# Nanobody design review: a DUF4440 domain-containing protein

The target is a DUF4440 domain-containing protein.

Target sequence: MKSLVLGLLCASLACTSFANNDQQQLEEKVSALRSAMIEGDRKALLALSAPQLSYGHSSGTMEDQAAFVEKIASGKSDFVTMDLREQTITISGDTALVRHNLKADIKDGGVPNTIELGILLVWQKQAGDWKLLARQAFKFPPKN

Starting nanobody sequence: EVQLVESGGGLVQAGGSLRLSCVASGIIDSDGYYAWYRQPPGNERDWVATIRGGYTSYADSVKGRFTVSRDNAKNTLYLQMNSLEPEDTATYYCWDDSRDIWGQGTLVTVSS

The predicted pose of the binder on its target:
Amino acid sequence: MKSLVLGLLCASLACTSFANNDQQQLEEKVSALRSAMIEGDRKALLALSAPQLSYGHSSGTMEDQAAFVEKIASGKSDFVTMDLREQTITISGDTALVRHNLKADIKDGGVPNTIELGILLVWQKQAGDWKLLARQAFKFPPKN
Amino acid sequence: EVQLVESGGGLVQAGGSLRLSCVASGIIDSDGYYAWYRQPPGNERDWVATIRGGYTSYADSVKGRFTVSRDNAKNTLYLQMNSLEPEDTATYYCWDDSRDIWGQGTLVTVSS
Repeated sequence: MKSLVLGLLCASLACTSFANNDQQQLEEKVSALRSAMIEGDRKALLALSAPQLSYGHSSGTMEDQAAFVEKIASGKSDFVTMDLREQTITISGDTALVRHNLKADIKDGGVPNTIELGILLVWQKQAGDWKLLARQAFKFPPKN
Repeated sequence: EVQLVESGGGLVQAGGSLRLSCVASGIIDSDGYYAWYRQPPGNERDWVATIRGGYTSYADSVKGRFTVSRDNAKNTLYLQMNSLEPEDTATYYCWDDSRDIWGQGTLVTVSS
């Protein structure tokens, strides 16, 4: 009984610990992604994203990992500020869905603008590390 | 200590072709992230192309004209440059992400 309970508790603690750790890890990964995008940090962006990254803009333009990273790192896509609101995280095995509303001041090509977008992030655990597999931005419907 | 050495640069007329090589003194990782950058005279270093595993990606300015490839047996990365334009004039560098090392560069001059 103690051996079974200890075995189940170890498995439960390991599973619970991984699930709790996964929630916290994903929150940290989203925060790190935000910072790396604001700072234009090439190495951080490469480390946070999967090789298979699919990055969708609200315009409908699609980028792979290298194109996304280099557009941010060069300042051609420049997030000056990034406010993330109403974040939700749903974990299903090695996949995590993160949704938040983004309000950002940007200077794409040096032109100032303020944007508000809905964001879906898809994270996948690859070799024990959560990697950004997809990001899709979308515009909210106009209010009447 | 792994080093990267670029070669194949030179003077070429507009519309011409060159093939650049980047020879590594160590083993090229088959899944490693390797990239070509260029620095036009008096300008910042710009990304050109990336190869990682079986994937390639290109800056918009070179899509359809440049092809990145590798030969793992020779520890060599290639940049095939076709339909060269004067705007392609730059020093070209290769980069290994995992080691964070750059080559010394090779100069490409495209005359019109």

All structures here are predicted, and every binding outcome is computed from them rather than measured.

## CDR1 and the helical surface

Step 1 makes Tyr33Ile and Tyr55Glu in the binder (numbered sequentially along the chain). Tyr33, in CDR1, rests against the target's helical Leu46 and Ala66, while Tyr55, in CDR2, has no steady contact. For this variant, predicted affinity declines sharply. No reliable binding mode emerges. Isoleucine may cover that hydrophobic surface less well than a ring, though the added charge could also matter.

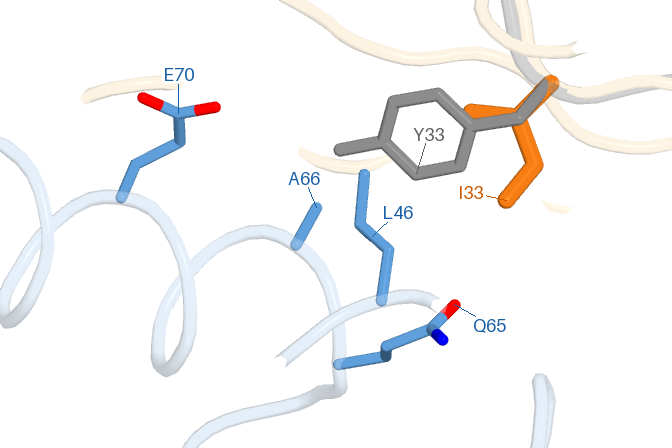
Tyr33Ile overlaid on the parent pose near target Leu46, Gln65, Ala66 and Glu70, with the old side chain gray, the new one orange and target residues blue. Only one of the repeated predictions is pictured each time, with dashes for its possible hydrogen bonds; the discussion ignores those that don't recur across predictions.

Step 2 changes the same two tyrosines with Tyr33Gln and Tyr55Val. The result is likely a much poorer binder than the parent sequence. Its placement is uncertain, and polar glutamine is plausibly a poor partner for the target's Leu46 and Ala66.

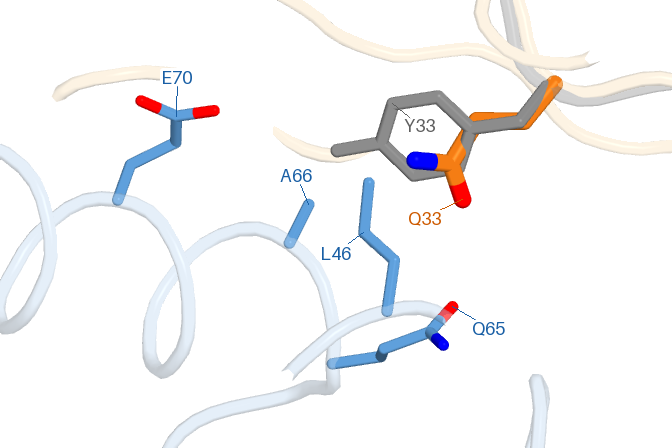
Tyr33Gln overlaid on the parent pose near target Leu46, Gln65, Ala66 and Glu70.

Step 3 pairs Tyr33Trp with Arg52Ser. Besides Tyr33's hydrophobic contacts, this involves CDR2's Arg52, which lies against the target's loop residue Pro51 and hydrogen bonds to its Gln65. Predicted affinity is greatly diminished, and the complex is poorly defined. Tryptophan may be too bulky, or serine too short to reach Pro51.

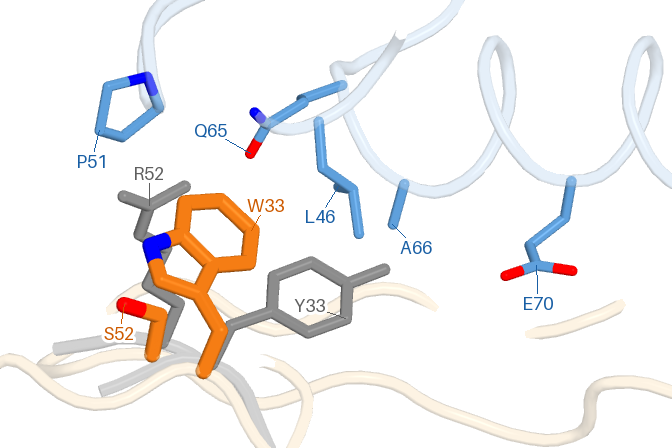
Tyr33Trp and Arg52Ser overlaid on the parent pose near target Leu46, Pro51, Gln65, Ala66 and Glu70.

## The contacts at target Pro51 and Lys43

Step 4 combines Arg52Met, at the Pro51 and Gln65 contact, with Trp95Lys in CDR3, where Trp95 leans on the target's Lys43 and Leu46. With these in place, modelled binding is far weaker than for the parent sequence. The binder has no dependable position. One possible cause is repulsion between the new lysine and the target's basic Arg42 and Lys43.

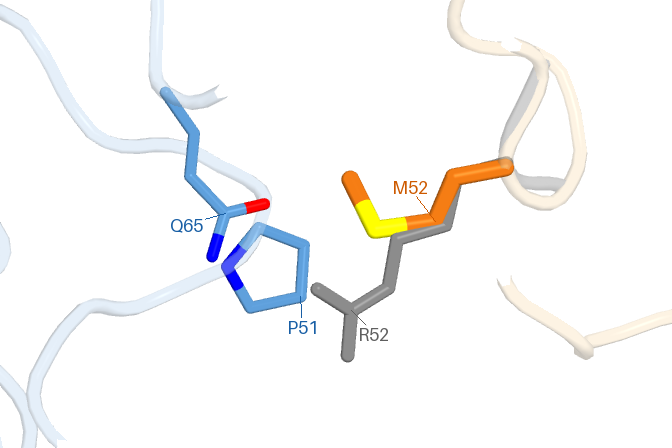
Arg52Met overlaid on the parent pose near target Pro51 and Gln65.

Step 5 makes Arg52Thr and Asp100Tyr, replacing the same arginine and a CDR3 aspartate that only grazes the target's Lys43. The binder is predicted to hold the target less firmly, and its docking is unresolved. Threonine offers Pro51 little surface, and tyrosine removes a negative charge near Lys43; either could contribute.

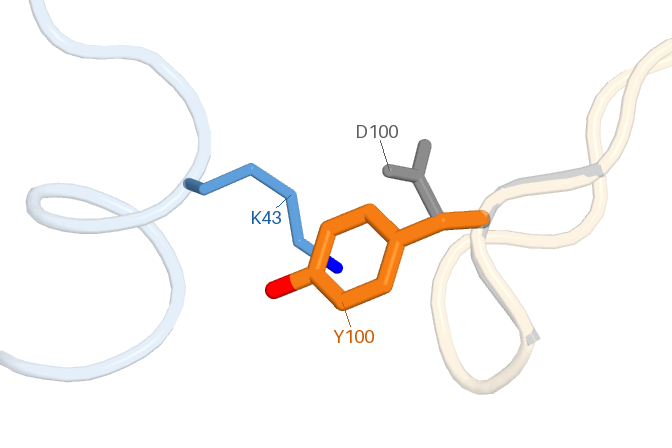
Asp100Tyr overlaid on the parent pose near target Lys43.

## CDR1 and CDR3 along the helices

Step 6 joins Tyr33Ile to Asp97Ser. Tyr33 covers the target's Leu46 and Ala66, and CDR3's Asp97 holds its Lys43 through a salt bridge and a backbone hydrogen bond. The variant likely ranks far below the parent sequence. No trustworthy contacts can be read, but serine replaces the charge with little hydrophobic surface, and the ring at 33 is again missing.

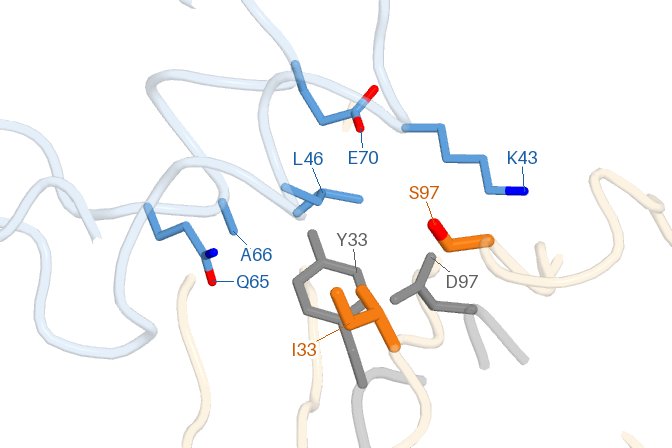
Tyr33Ile and Asp97Ser with target Lys43, Leu46, Gln65, Ala66 and Glu70.

Step 7 makes Tyr33Phe, at the same hydrophobic patch, and Thr56Ala, at a CDR2 residue with no steady contact. Computed affinity drops steeply, and the binding mode is unclear. The parent's contacts do not explain this, since phenylalanine keeps the ring. The tyrosine hydroxyl may matter, or Thr56 may support the loop's shape.

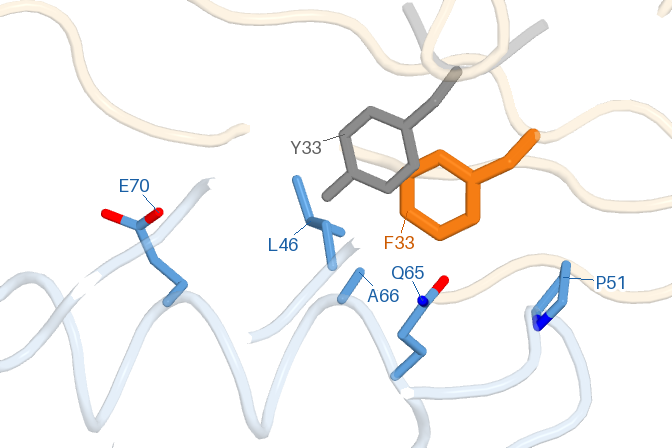
Tyr33Phe with target Leu46, Pro51, Gln65, Ala66 and Glu70.

Step 8 introduces Ser57Gly and Asp97Ile. Ser57, in CDR2, hydrogen bonds to the target's loop residue Asp64, and Asp97 pairs with its Lys43. This is likely a far poorer binder than the parent sequence, with no settled orientation. Glycine removes the hydroxyl that serves Asp64, and isoleucine's branching near the backbone may fit badly at 97.

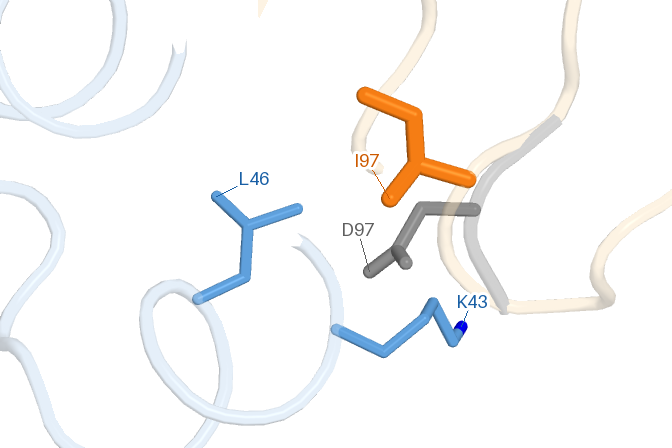
Asp97Ile overlaid on the parent pose near target Lys43 and Leu46.

Step 9 makes Ser30Asp and Asp97Leu. Ser30, in CDR1, has no steady contact, whereas Asp97 forms the salt bridge to the target's Lys43. Predicted affinity is improved over the parent sequence. Leu97 nestles against the target's Lys43 and Leu46, and the binder's Asp100 takes over the salt bridge, although Tyr33 loses touch with Ala66. The binder thus seems to gain hydrophobic contact while keeping a charge pair. Asp30 stays clear of the target, but an indirect contribution cannot be excluded. Both mutations enter the parent sequence.

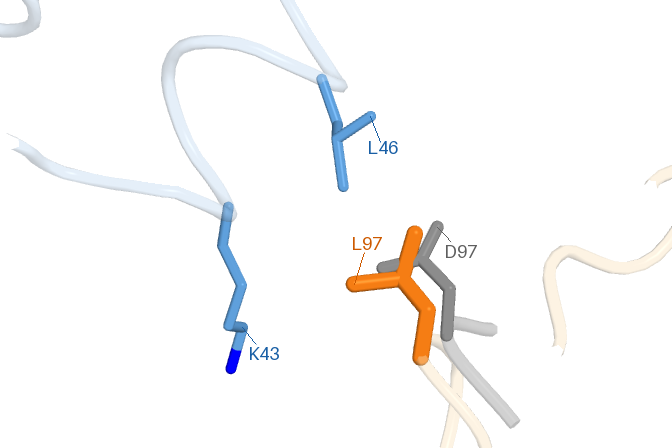
Asp97Leu with target Lys43 and Leu46.

## CDR2 and the target's loops

Step 10 combines Arg52Tyr with Ser98Glu. Arg52 still meets the target's Pro51 and Gln65, while Ser98, in CDR3, has no steady partner. With these mutations, binding is expected to be much weaker than for the parent sequence. The model cannot place the binder with confidence, and the old contacts do not reveal which mutation is responsible.

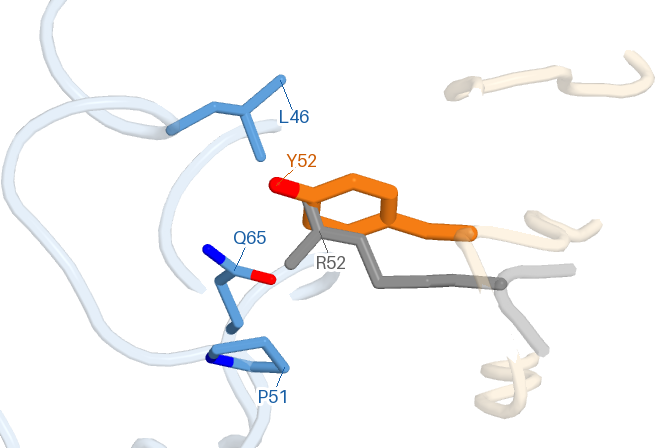
Arg52Tyr with target Leu46, Pro51 and Gln65.

Step 11 makes Tyr55Ile and Trp95Glu. In the current parent sequence, Tyr55 touches and hydrogen bonds to the target's Asp64, and Trp95 lies against its Arg42. The binder is predicted to grip the target far less firmly, and its position is indeterminate. Isoleucine cannot supply that hydrogen bond, and losing both aromatic contacts together may be too costly.

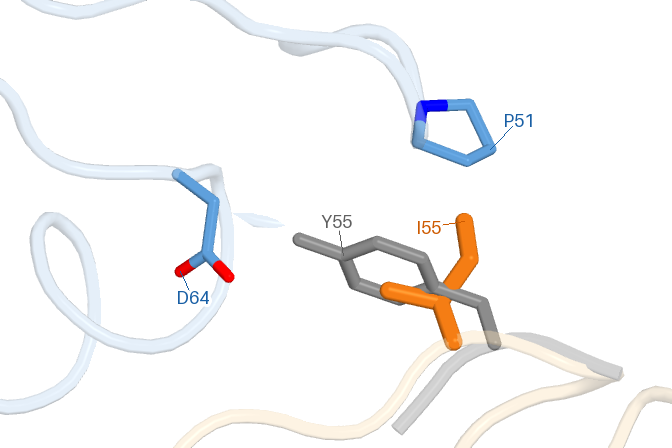
Tyr55Ile with target Pro51 and Asp64.

Step 12 pairs Arg52Tyr with Trp95Glu, changing the residues that meet the target's Pro51 and Gln65 and its Arg42, respectively. The variant likely ranks above the parent sequence. Tyr52 keeps the Pro51 contact and binder Tyr55 joins it, while Tyr33 now touches Gln65 and takes over the hydrogen bond to it. Glu95 has no steady contact, though its charge may suit the basic helix. Aromatic rings sit well against proline, which may explain part of the gain. Each mutation has just appeared in a losing pair on the same parent, so its partner evidently matters. Both are carried forward.

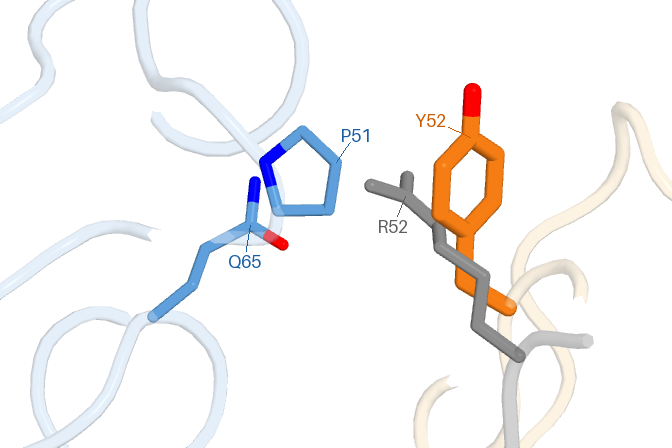
Arg52Tyr with target Pro51 and Gln65.

## Around target Asp64 and the basic helix

Step 13 makes Ser57Val and Leu97Trp. Ser57 hydrogen bonds to the target's Asp64, and Leu97 now sits against its Arg42 and Leu46. Predicted affinity falls a long way, with no credible arrangement of the complex. Valine lacks the hydroxyl, and tryptophan may overfill the space that leucine occupies.

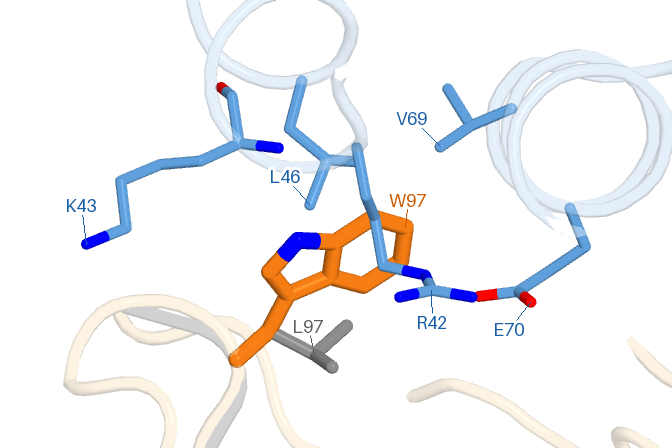
Leu97Trp overlaid on the parent pose near target Arg42, Lys43, Leu46, Val69 and Glu70.

Step 14 combines Tyr55Ile with Asp100Pro. Tyr55 now contacts the target's Pro51 and Gln52, hydrogen bonding to the latter, and Asp100 carries the salt bridge to its Lys43. The outcome is likely a much poorer binder than the parent sequence. Its docking is uncertain. Proline removes the charge pair and constrains the backbone, so it could plausibly disturb CDR3.

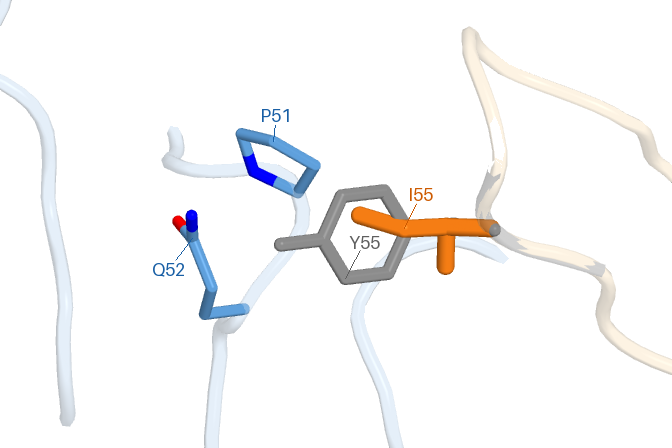
Tyr55Ile overlaid on the parent pose near target Pro51 and Gln52.

Step 15 introduces Ser57Met and Asp100Tyr, at the binder's polar links to the target's Asp64 and Lys43. Computed affinity is severely diminished, and no clear binding mode remains. Methionine cannot replace the hydroxyl, nor tyrosine the charge, so either lost link could account for the drop.

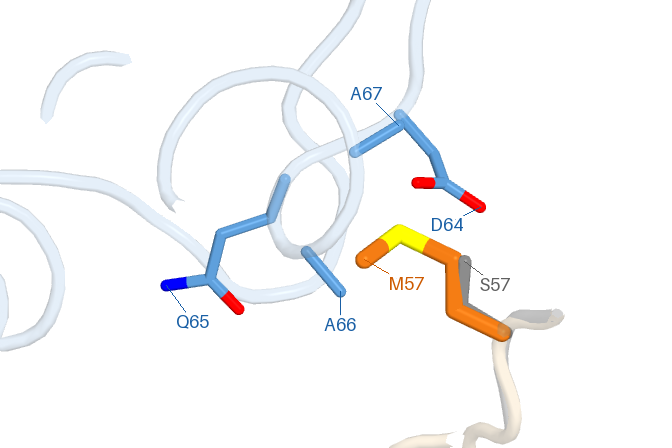
Ser57Met overlaid on the parent pose near target Asp64, Gln65, Ala66 and Ala67.

## CDR1 and CDR2 around target Pro51

Step 16 makes Gly32Val and Tyr55Ile. Gly32, in CDR1, has no steady contact, and Tyr55 lies against the target's Pro51 and Gln52, with a hydrogen bond to Gln52. With these in place, predicted binding is stronger than for the parent sequence. Ile55 keeps the hydrophobic Pro51 contact but gives up Gln52, and Val32 makes no steady contact, so the contacts alone do not explain the gain. Valine may stiffen CDR1 beside Tyr33. Since Tyr55Ile is tolerated here, Asp100Pro becomes the likelier cause of the loss in step 14. Both new mutations are kept.

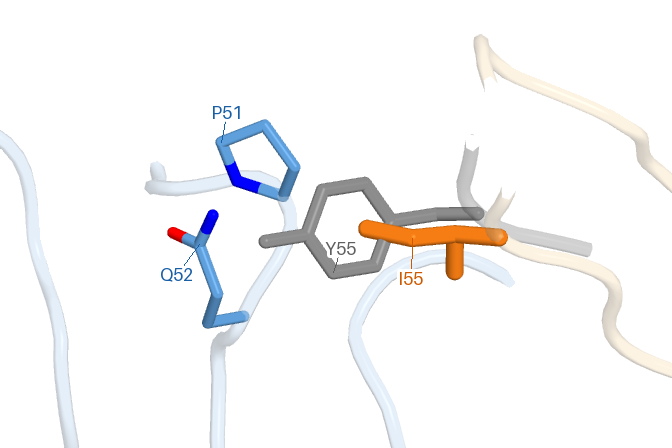
Tyr55Ile with target Pro51 and Gln52.

## The resulting interface

The best design overall comes from step 16 and carries Ser30Asp, Gly32Val, Arg52Tyr, Tyr55Ile, Trp95Glu and Asp97Leu. It is predicted to bind far better than the starting nanobody, with a confidently modelled interface.

Final sequence: EVQLVESGGGLVQAGGSLRLSCVASGIIDDDVYYAWYRQPPGNERDWVATIYGGITSYADSVKGRFTVSRDNAKNTLYLQMNSLEPEDTATYYCEDLSRDIWGQGTLVTVSS

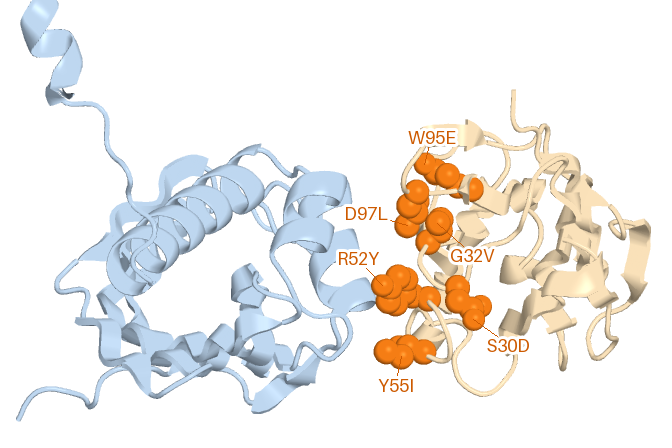
The whole final complex, with the target pale blue, the binder pale orange and side chains that differ from the start as orange spheres.

## What the predictions favor

On the target's helices, the predictions favor keeping binder Tyr33, which covers Leu46 and hydrogen bonds to Gln65. The binder's framework also carries the interface, though it is never mutated here: Tyr37 hydrogen bonds to the target's Arg42 and Glu70, Trp47 covers its Ala66, Ala67 and Glu70, and CDR2's Thr50 adds contact with Ala66.

At the target's basic helix, they favor hydrophobic contact beside a charge pair. Binder Leu97 lies against Arg42 and Leu46, while Asp100 forms a salt bridge to Lys43 and Ser98 makes a backbone hydrogen bond to it. At the target's loops, they favor an aromatic or hydrophobic surface against Pro51, supplied by binder Tyr52 and Ile55, and a small hydrogen bond donor, Ser57, for Asp64.

The modelled losses argue against replacing binder Tyr33, Ser57 or Asp100. They also caution against serine, threonine or methionine at 52, lysine at 95, serine, isoleucine or tryptophan at 97, and glutamate at 98. Every step changes two residues, so these preferences are inferences from pairs. Arg52Tyr, Trp95Glu and Tyr55Ile each appear in both predicted gains and predicted losses, and are best judged together with the mutations that accompany them.